Client: Which surface of the target does this binder cover?

Consultant: A patch of strands, helices and loops on an Mth938-like domain-containing protein from Alphaproteobacteria, where exposed methionines and leucines lie among charged side chains. The 88-residue minibinder lays two helices across it. Every structure and outcome here comes from computation, and none has been checked by experiment.

Client: The target sequence is: MDITPLIPSGRQIVKGYGDGGFTISGIRWEGSVLVLPDRTQSWGVTELSQVTEESLSPILNLAERPRLLLLGCGQRMALVPAALRMALRQAGITLELMDTGGACRTYNVLVSEERSVAAALIAV

The starting binder is: SEERLDELEAILKARLKVLKKDIRTVAEMIERGEVSEDDREYLVEQFERRLARVVESVEKLDELRGESNEELAEKIEEIRRLIERLKQ

Predicted starting complex, target first:
Amino acid sequence: MDITPLIPSGRQIVKGYGDGGFTISGIRWEGSVLVLPDRTQSWGVTELSQVTEESLSPILNLAERPRLLLLGCGQRMALVPAALRMALRQAGITLELMDTGGACRTYNVLVSEERSVAAALIAV
Amino acid sequence: SEERLDELEAILKARLKVLKKDIRTVAEMIERGEVSEDDREYLVEQFERRLARVVESVEKLDELRGESNEELAEKIEEIRRLIERLKQ
Repeated sequence: MDITPLIPSGRQIVKGYGDGGFTISGIRWEGSVLVLPDRTQSWGVTELSQVTEESLSPILNLAERPRLLLLGCGQRMALVPAALRMALRQAGITLELMDTGGACRTYNVLVSEERSVAAALIAV
Repeated sequence: SEERLDELEAILKARLKVLKKDIRTVAEMIERGEVSEDDREYLVEQFERRLARVVESVEKLDELRGESNEELAEKIEEIRRLIERLKQ
């Protein structure tokens, strides 16, 4: 069955997470995802050590970059190299680190407040 | 409506709970020597920013209800103290 939304809202909402994936805007996503202002896409990152400027290129290449990027680190909040944080800052993007569940909930709240935000979510 | 305001209040409590959990996680990492001074400064700035956003939302809730929410205010002050401890 081909279910294609005629006029997607563009607003992405994370309805669920866990069992190695997410439920976002009515679709089950297996593995990690990038949640952009108007779409969601698969992300080939499975753990925090794989996150690089290159792995975030879909966000960096947006015509209008989000002011805030939430990085869902997995089961627990963790750190990324300072160089990555600085590269994002140079692109006008503030990076915030939190566990994946926290990132999902924070993302939904900030979107409802119409803030400029995207999320990079490592599956748990 | 009053039901929507109750929902907003519950969301704000949940956001403060997550923030407190993340701060405690970082405190544990610092205790184990896993956080550089630069990383500590970055994380403190992140927590301050996250708290400021919740405070803004609490101020809006208080305005809509016409009264201060003492429970949320206490939780916010607890988190301020936790963030200050990370700076030391």

The first step is Leu8Lys + Tyr42Ala. Binder Leu8, in helix 1, has no lasting target contact; Tyr42, in helix 2, rests on target Arg85 and Leu97 and hydrogen-bonds to the target's Leu95 backbone. What's this likely to do to binding?

Consultant: Likely nothing, so the start remains the running best. Lys8 finds no partner, and Ala42 keeps only target Arg85. The tyrosine's other contacts may be dispensable.

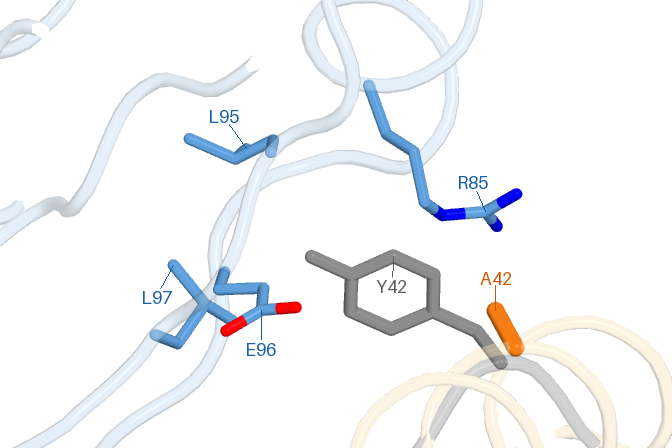
Tyr42Ala, with the old side chain gray, the new one orange, and target Arg85, Leu95, Glu96 and Leu97 blue. Throughout, dashed lines are the polar contacts of just the one model drawn; some don't hold up in repeat predictions, and the text doesn't count them.

Client: Binder Ile11 in helix 1 grazes target Val109, and Asp38 in helix 2 grazes target Arg85. Does Ile11Asn + Asp38Glu reduce affinity?

Consultant: No, it raises predicted affinity, and both replacements join the running best. Asn11 still brushes target Val109, while Glu38 just reaches target Ala82 and Arg85. Such faint contacts don't explain the gain.

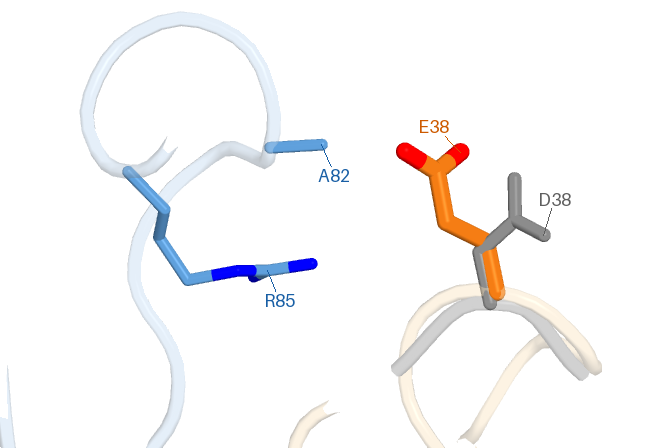
Asp38Glu beside target Ala82 and Arg85.

Client: In binder helix 2, Arg53 and Glu56 form salt bridges with target Glu96 and Arg115, respectively. Characterise the effect of Arg53Val + Glu56Tyr.

Consultant: Strongly unfavourable: modelled binding suffers, and the pair is dropped. Val53 only skims target Arg115, Tyr56 has no stable partner, and binder Gln46 and Arg50 lose contacts with target Leu97. Removing both charge pairs probably loosens this helix.

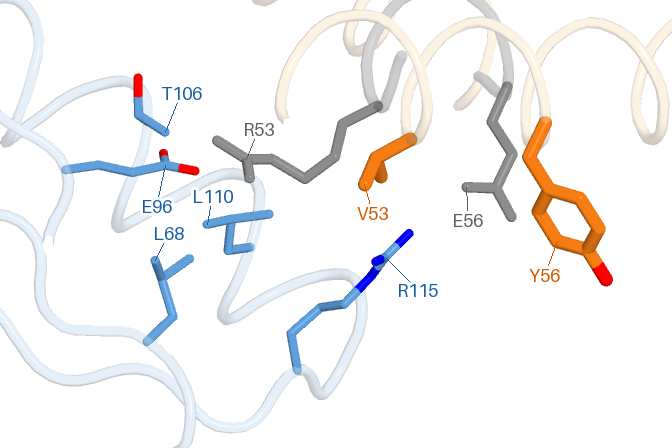
Arg53Val + Glu56Tyr near target Glu96, Leu110 and Arg115.

Client: Also in helix 2, Asp39 touches target Leu79 and pairs with target Arg85. Binder Gln46 lies against target Glu96 and Leu97, hydrogen-bonding to the latter's backbone. What's Asp39Trp + Gln46Ile likely to do?

Consultant: Likely diminish binding greatly, so neither stays. No reliable bound arrangement emerges. Added bulk and lost polar bonds are plausible causes, but I can't separate the replacements.

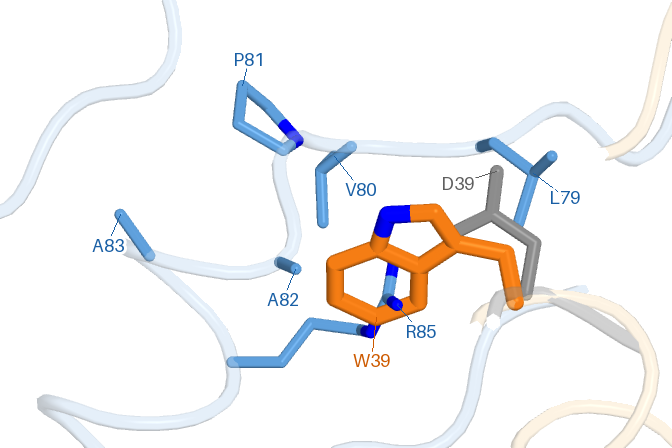
Asp39Trp overlaid on the earlier pose, near target Leu79, Ala82 and Arg85.

Client: Binder Asp22, in helix 1, touches target Met77 and Met98, close to the target's similarly charged Asp99. Leu43, in helix 2, covers target Leu79. Does Asp22Asn + Leu43Gln reduce affinity?

Consultant: Yes, predicted affinity falls sharply, and the running best stands. Asn22 keeps target Met77 and hydrogen-bonds to target Asp99, but Gln43 only brushes the target's Leu79 loop, and binder Tyr42 loses its strand contacts. A polar group on that greasy loop may be the problem, though this step doesn't isolate it.

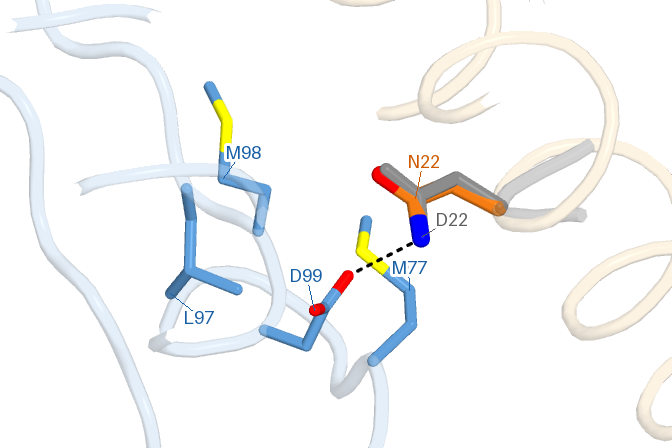
Asp22Asn beside target Met77, Met98 and Asp99.

Client: Binder Thr25, in helix 1, lightly touches target Arg76 and Met77, while Arg53 pairs with target Glu96. Characterise Thr25Glu + Arg53Val.

Consultant: Very unfavourable for computed binding, and not kept. Glu25 hydrogen-bonds to the target's Met77 backbone, but Val53 loses its salt bridge, as does binder Glu56. Two large losses now share Arg53Val, which suggests the arginine matters.

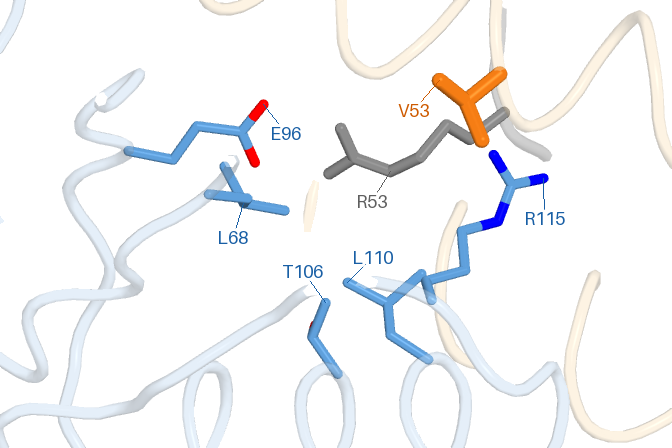
Arg53Val near target Glu96, Leu110 and Arg115.

Client: Back to binder Asp22, beside target Met77, Met98 and Asp99. What's Asp22Leu alone likely to do?

Consultant: Likely diminish binding severely, so it is discarded. The binder has no dependable placement. Leucine removes a charge repulsion, but this site appears to need a polar side chain despite the neighbouring methionines.

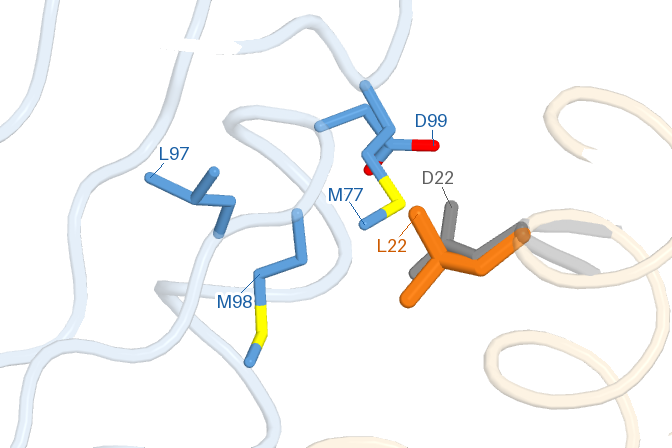
Asp22Leu overlaid on the earlier pose, beside target Met77, Met98 and Asp99.

Client: Binder Val18, in helix 1, sits on target Gly102, a turn from Asp22 and its methionine contacts. Does Val18Asp + Asp22Asn reduce affinity?

Consultant: No, it is predicted to raise it, and both enter the running best. Asp18 keeps target Gly102 and gains a salt bridge to target Arg105, although target Asp99 is close. Asn22 retains both methionines and hydrogen-bonds to that aspartate. The new charge pair and the swap of an acid for a hydrogen-bond donor could each contribute.

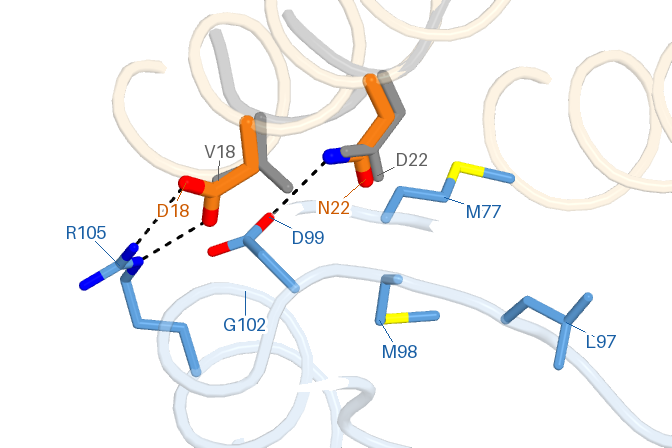
Val18Asp + Asp22Asn with target Met77, Asp99, Gly102 and Arg105.

Client: In helix 1, Asn11 brushes target Val109 and Lys21 pairs with target Asp99. Characterise Asn11Trp + Lys21Arg.

Consultant: Neutral: expected binding is about the same, and neither is adopted. Trp11 reaches target Pro5. Arg21 preserves the salt bridge but lies near the target's positive Arg105, so it probably offers little beyond lysine.

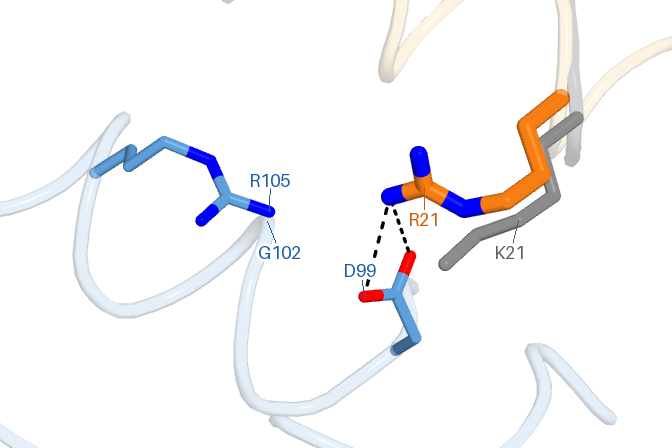
Lys21Arg beside target Asp99, Gly102 and Arg105.

Client: Binder Asp39 still holds target Leu79 and Arg85, and Gln46 holds target Glu96 and Leu97. What's Asp39Leu + Gln46Met likely to do?

Consultant: Likely weaken binding greatly; the running best stays. The binder docks differently, with Leu39 on target Glu96 and Met46 on target Leu110, Glu113 and Glu114. Polar bonds need particular partners, so one or both original residues may fix the helix's position.

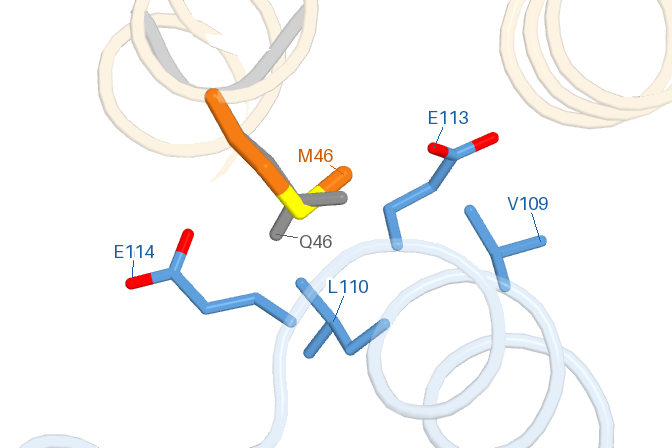
Gln46Met near target Leu110, Glu113 and Glu114, with the old binder overlaid on the new pose.

Client: Binder Tyr42 contacts target Arg85, Leu95 and Leu97. Does Tyr42Ala by itself reduce affinity?

Consultant: No, it leaves predicted affinity about as is, and tyrosine stays. Ala42 touches only target Arg85, which gains a salt bridge from binder Glu38. That may compensate for the missing ring.

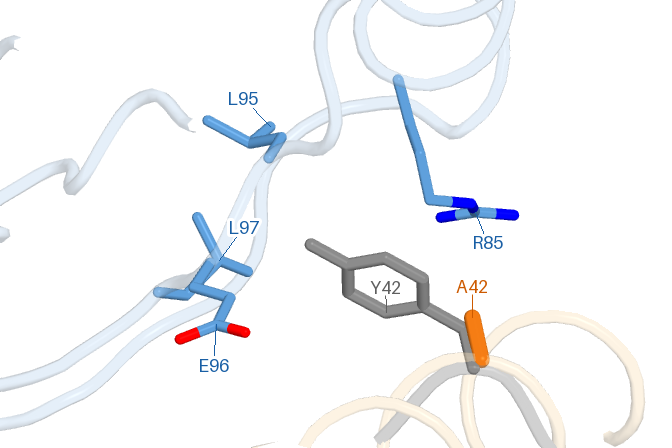
Tyr42Ala with target Arg85, Leu95 and Leu97.

Client: Binder Val54, in helix 2, has no persistent target contact. Characterise Val54Ile.

Consultant: Neutral in the prediction, and not carried forward. Ile54 also stays off the target. Binder Ser57 loses its hydrogen bond to target Glu113, apparently at little cost.

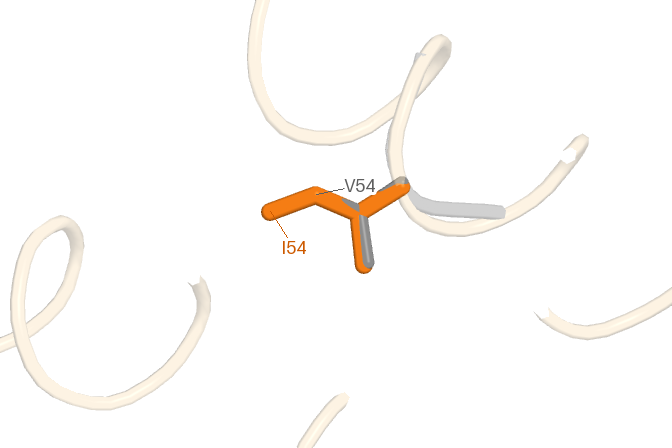
Val54Ile, with no target residue near enough to draw.

Client: Binder Ile30, in helix 1, likewise lacks a regular target partner. What's Ile30Leu likely to do?

Consultant: Likely nothing, so isoleucine remains. Leu30 doesn't engage the target either, and exchanging similar hydrophobic residues there presumably changes little.

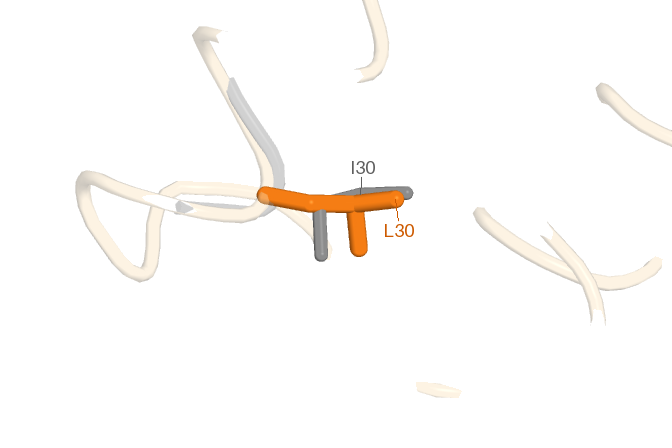
Ile30Leu, with no target residue in drawing range.

Client: Binder Arg15, in helix 1, leans on target Val109. Does Arg15Leu reduce affinity?

Consultant: No, computed affinity rises, and Leu15 joins the running best. It nestles against target Arg105, Thr106 and Val109, although binder Asn22 loses target Met98. Leucine probably suits the nonpolar parts of this target helix, and it removes a positive charge near target Arg105.

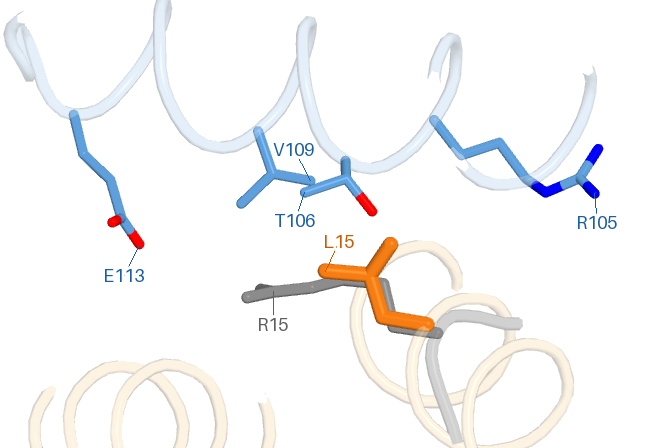
Arg15Leu against target Arg105, Thr106, Val109 and Glu113.

Client: Binder Met29, in helix 1, rests on target Leu79. Characterise Met29His.

Consultant: Neutral: modelled binding hardly moves, and methionine stays. His29 makes no lasting contact, while binder Asn22 regains target Met98. Binder Asp39 and Leu43 may cover target Leu79 well enough.

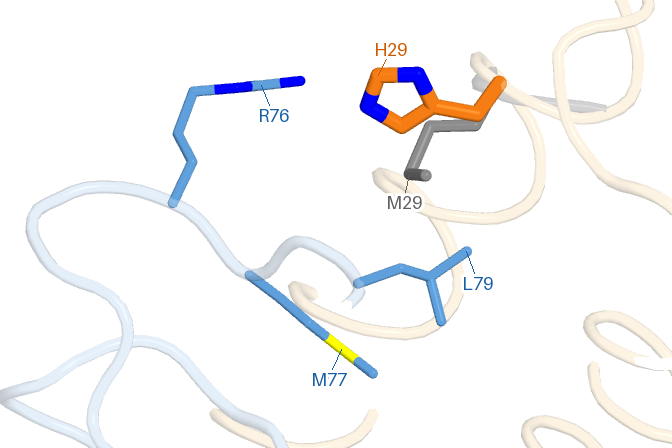
Met29His near target Arg76, Met77 and Leu79.

Client: Binder Val26, in helix 1, touches target Met77, and Gln46 contacts target Glu96 and Leu97. What's Val26Leu + Gln46Asp likely to do?

Consultant: Likely nothing; neither is kept. Leu26 only grazes target Met77, but binder Leu43 picks up target Met77 and Leu97. Asp46 retains target Glu96 and the hydrogen bond to the target's Leu97 backbone, which may be what this position chiefly supplies.

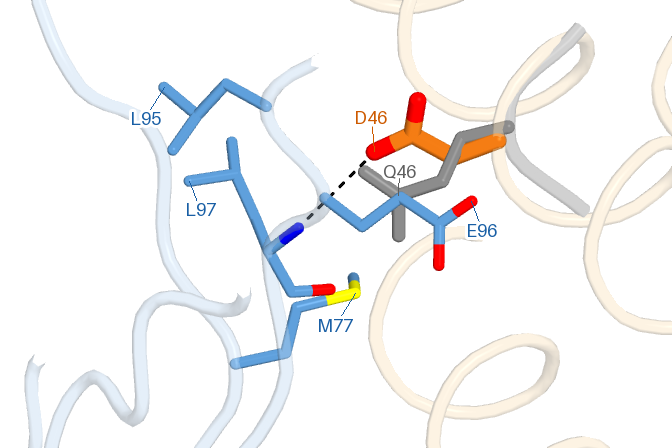
Gln46Asp beside target Met77, Glu96 and Leu97.

Client: Binder Asp18 and Asp39 form salt bridges with target Arg105 and Arg85, respectively. Does Asp18Pro + Asp39His reduce affinity?

Consultant: Yes, it lowers predicted affinity, so both aspartates stay. Pro18 keeps only target Gly102. His39 touches target Leu79 and hydrogen-bonds to target Arg85 and the target's Val80 backbone. Those bonds may not repay the lost charge pairs, and proline can also strain a helix.

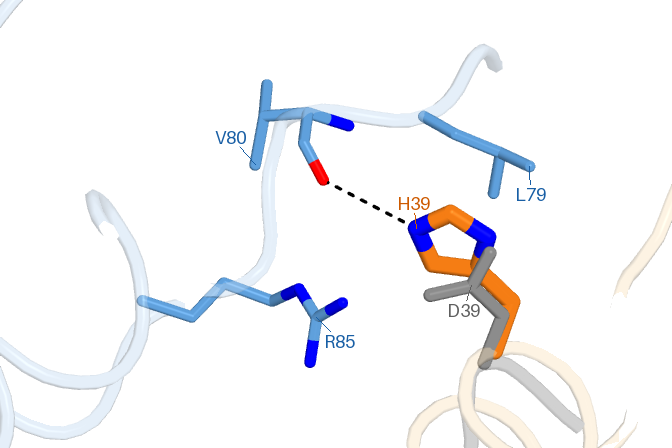
Asp39His with target Leu79, Val80 and Arg85.

Client: Binder Asp18 sits on target Gly102, near target Asp99 and paired with target Arg105. Characterise Asp18Arg.

Consultant: Unfavourable: expected binding suffers, and it is set aside. Arg18 pairs with target Asp99, hydrogen-bonds to target Tyr17 and touches target Gly101 and Gly102. Yet it faces target Arg105 with a like charge, and turning that attraction into repulsion seems to outweigh the added contacts.

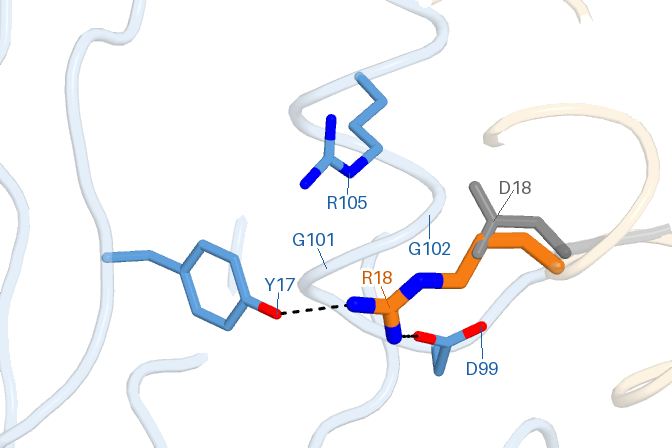
Asp18Arg among target Tyr17, Asp99, Gly102 and Arg105.

Client: Binder Asn11 skims target Val109, and Tyr42 meets target Arg85, Leu95 and Leu97. What's Asn11Met + Tyr42Glu likely to do?

Consultant: Likely nothing, leaving the running best unchanged. Met11 settles on target Asn108 and Val109, while Glu42 trades the strand contacts for salt bridges with target Arg85 and Arg89. Water competes for such surface charges, which may limit the benefit.

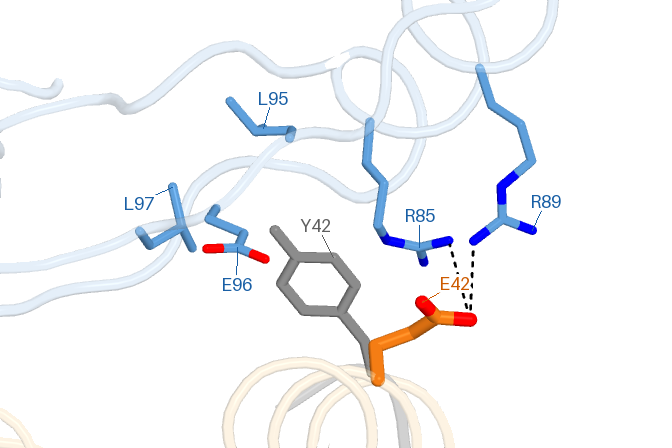
Tyr42Glu near target Arg85, Arg89 and Leu97.

Client: Which design comes out best overall?

Consultant: The one carrying Ile11Asn + Arg15Leu + Val18Asp + Asp22Asn + Asp38Glu. It is predicted to bind far better than the start, with a confidently modelled interface.

Its sequence is: SEERLDELEANLKALLKDLKKNIRTVAEMIERGEVSEEDREYLVEQFERRLARVVESVEKLDELRGESNEELAEKIEEIRRLIERLKQ

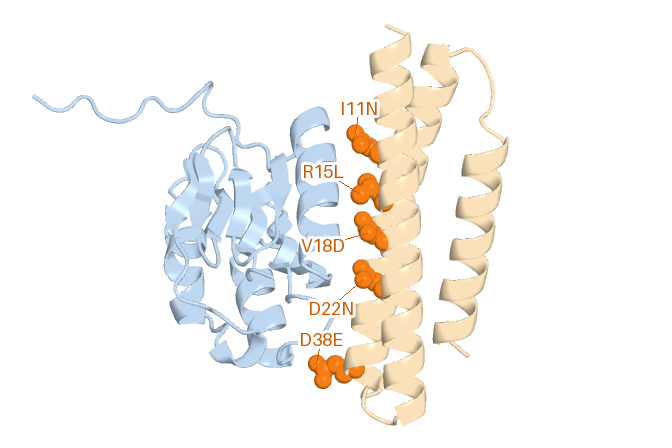
The final complex, with the target pale blue, the binder pale orange and side chains that differ from the start as orange spheres.

Client: So what does this target want from a binder?

Consultant: On helix 1, the predictions favour leucine at 15 against target Arg105, Thr106 and Val109, the only gain traced to a single replacement. They also favour aspartate at 18 facing target Arg105, together with asparagine at 22 bonding to target Asp99, which also pairs with a positive residue at 21. Asn11 and Glu38 help as a pair, for unclear reasons.

On helix 2, they favour keeping an acid at 39 for target Arg85, a hydrophobic residue at 43 for target Leu79, a hydrogen-bonding side chain at 46 for the target's Leu97 backbone, and Arg53 and Glu56 opposite target Glu96 and Arg115. That evidence comes from paired replacements, so the individual roles are less certain. Binder positions 29 and 42 appear tolerant.

The predictions argue against leucine at 22, arginine at 18, hydrophobic residues at both 39 and 46, and the combinations containing proline at 18, glutamine at 43 or valine at 53. Overall, they favour covering the target's nonpolar patches while giving the surrounding charged and backbone groups matching polar partners.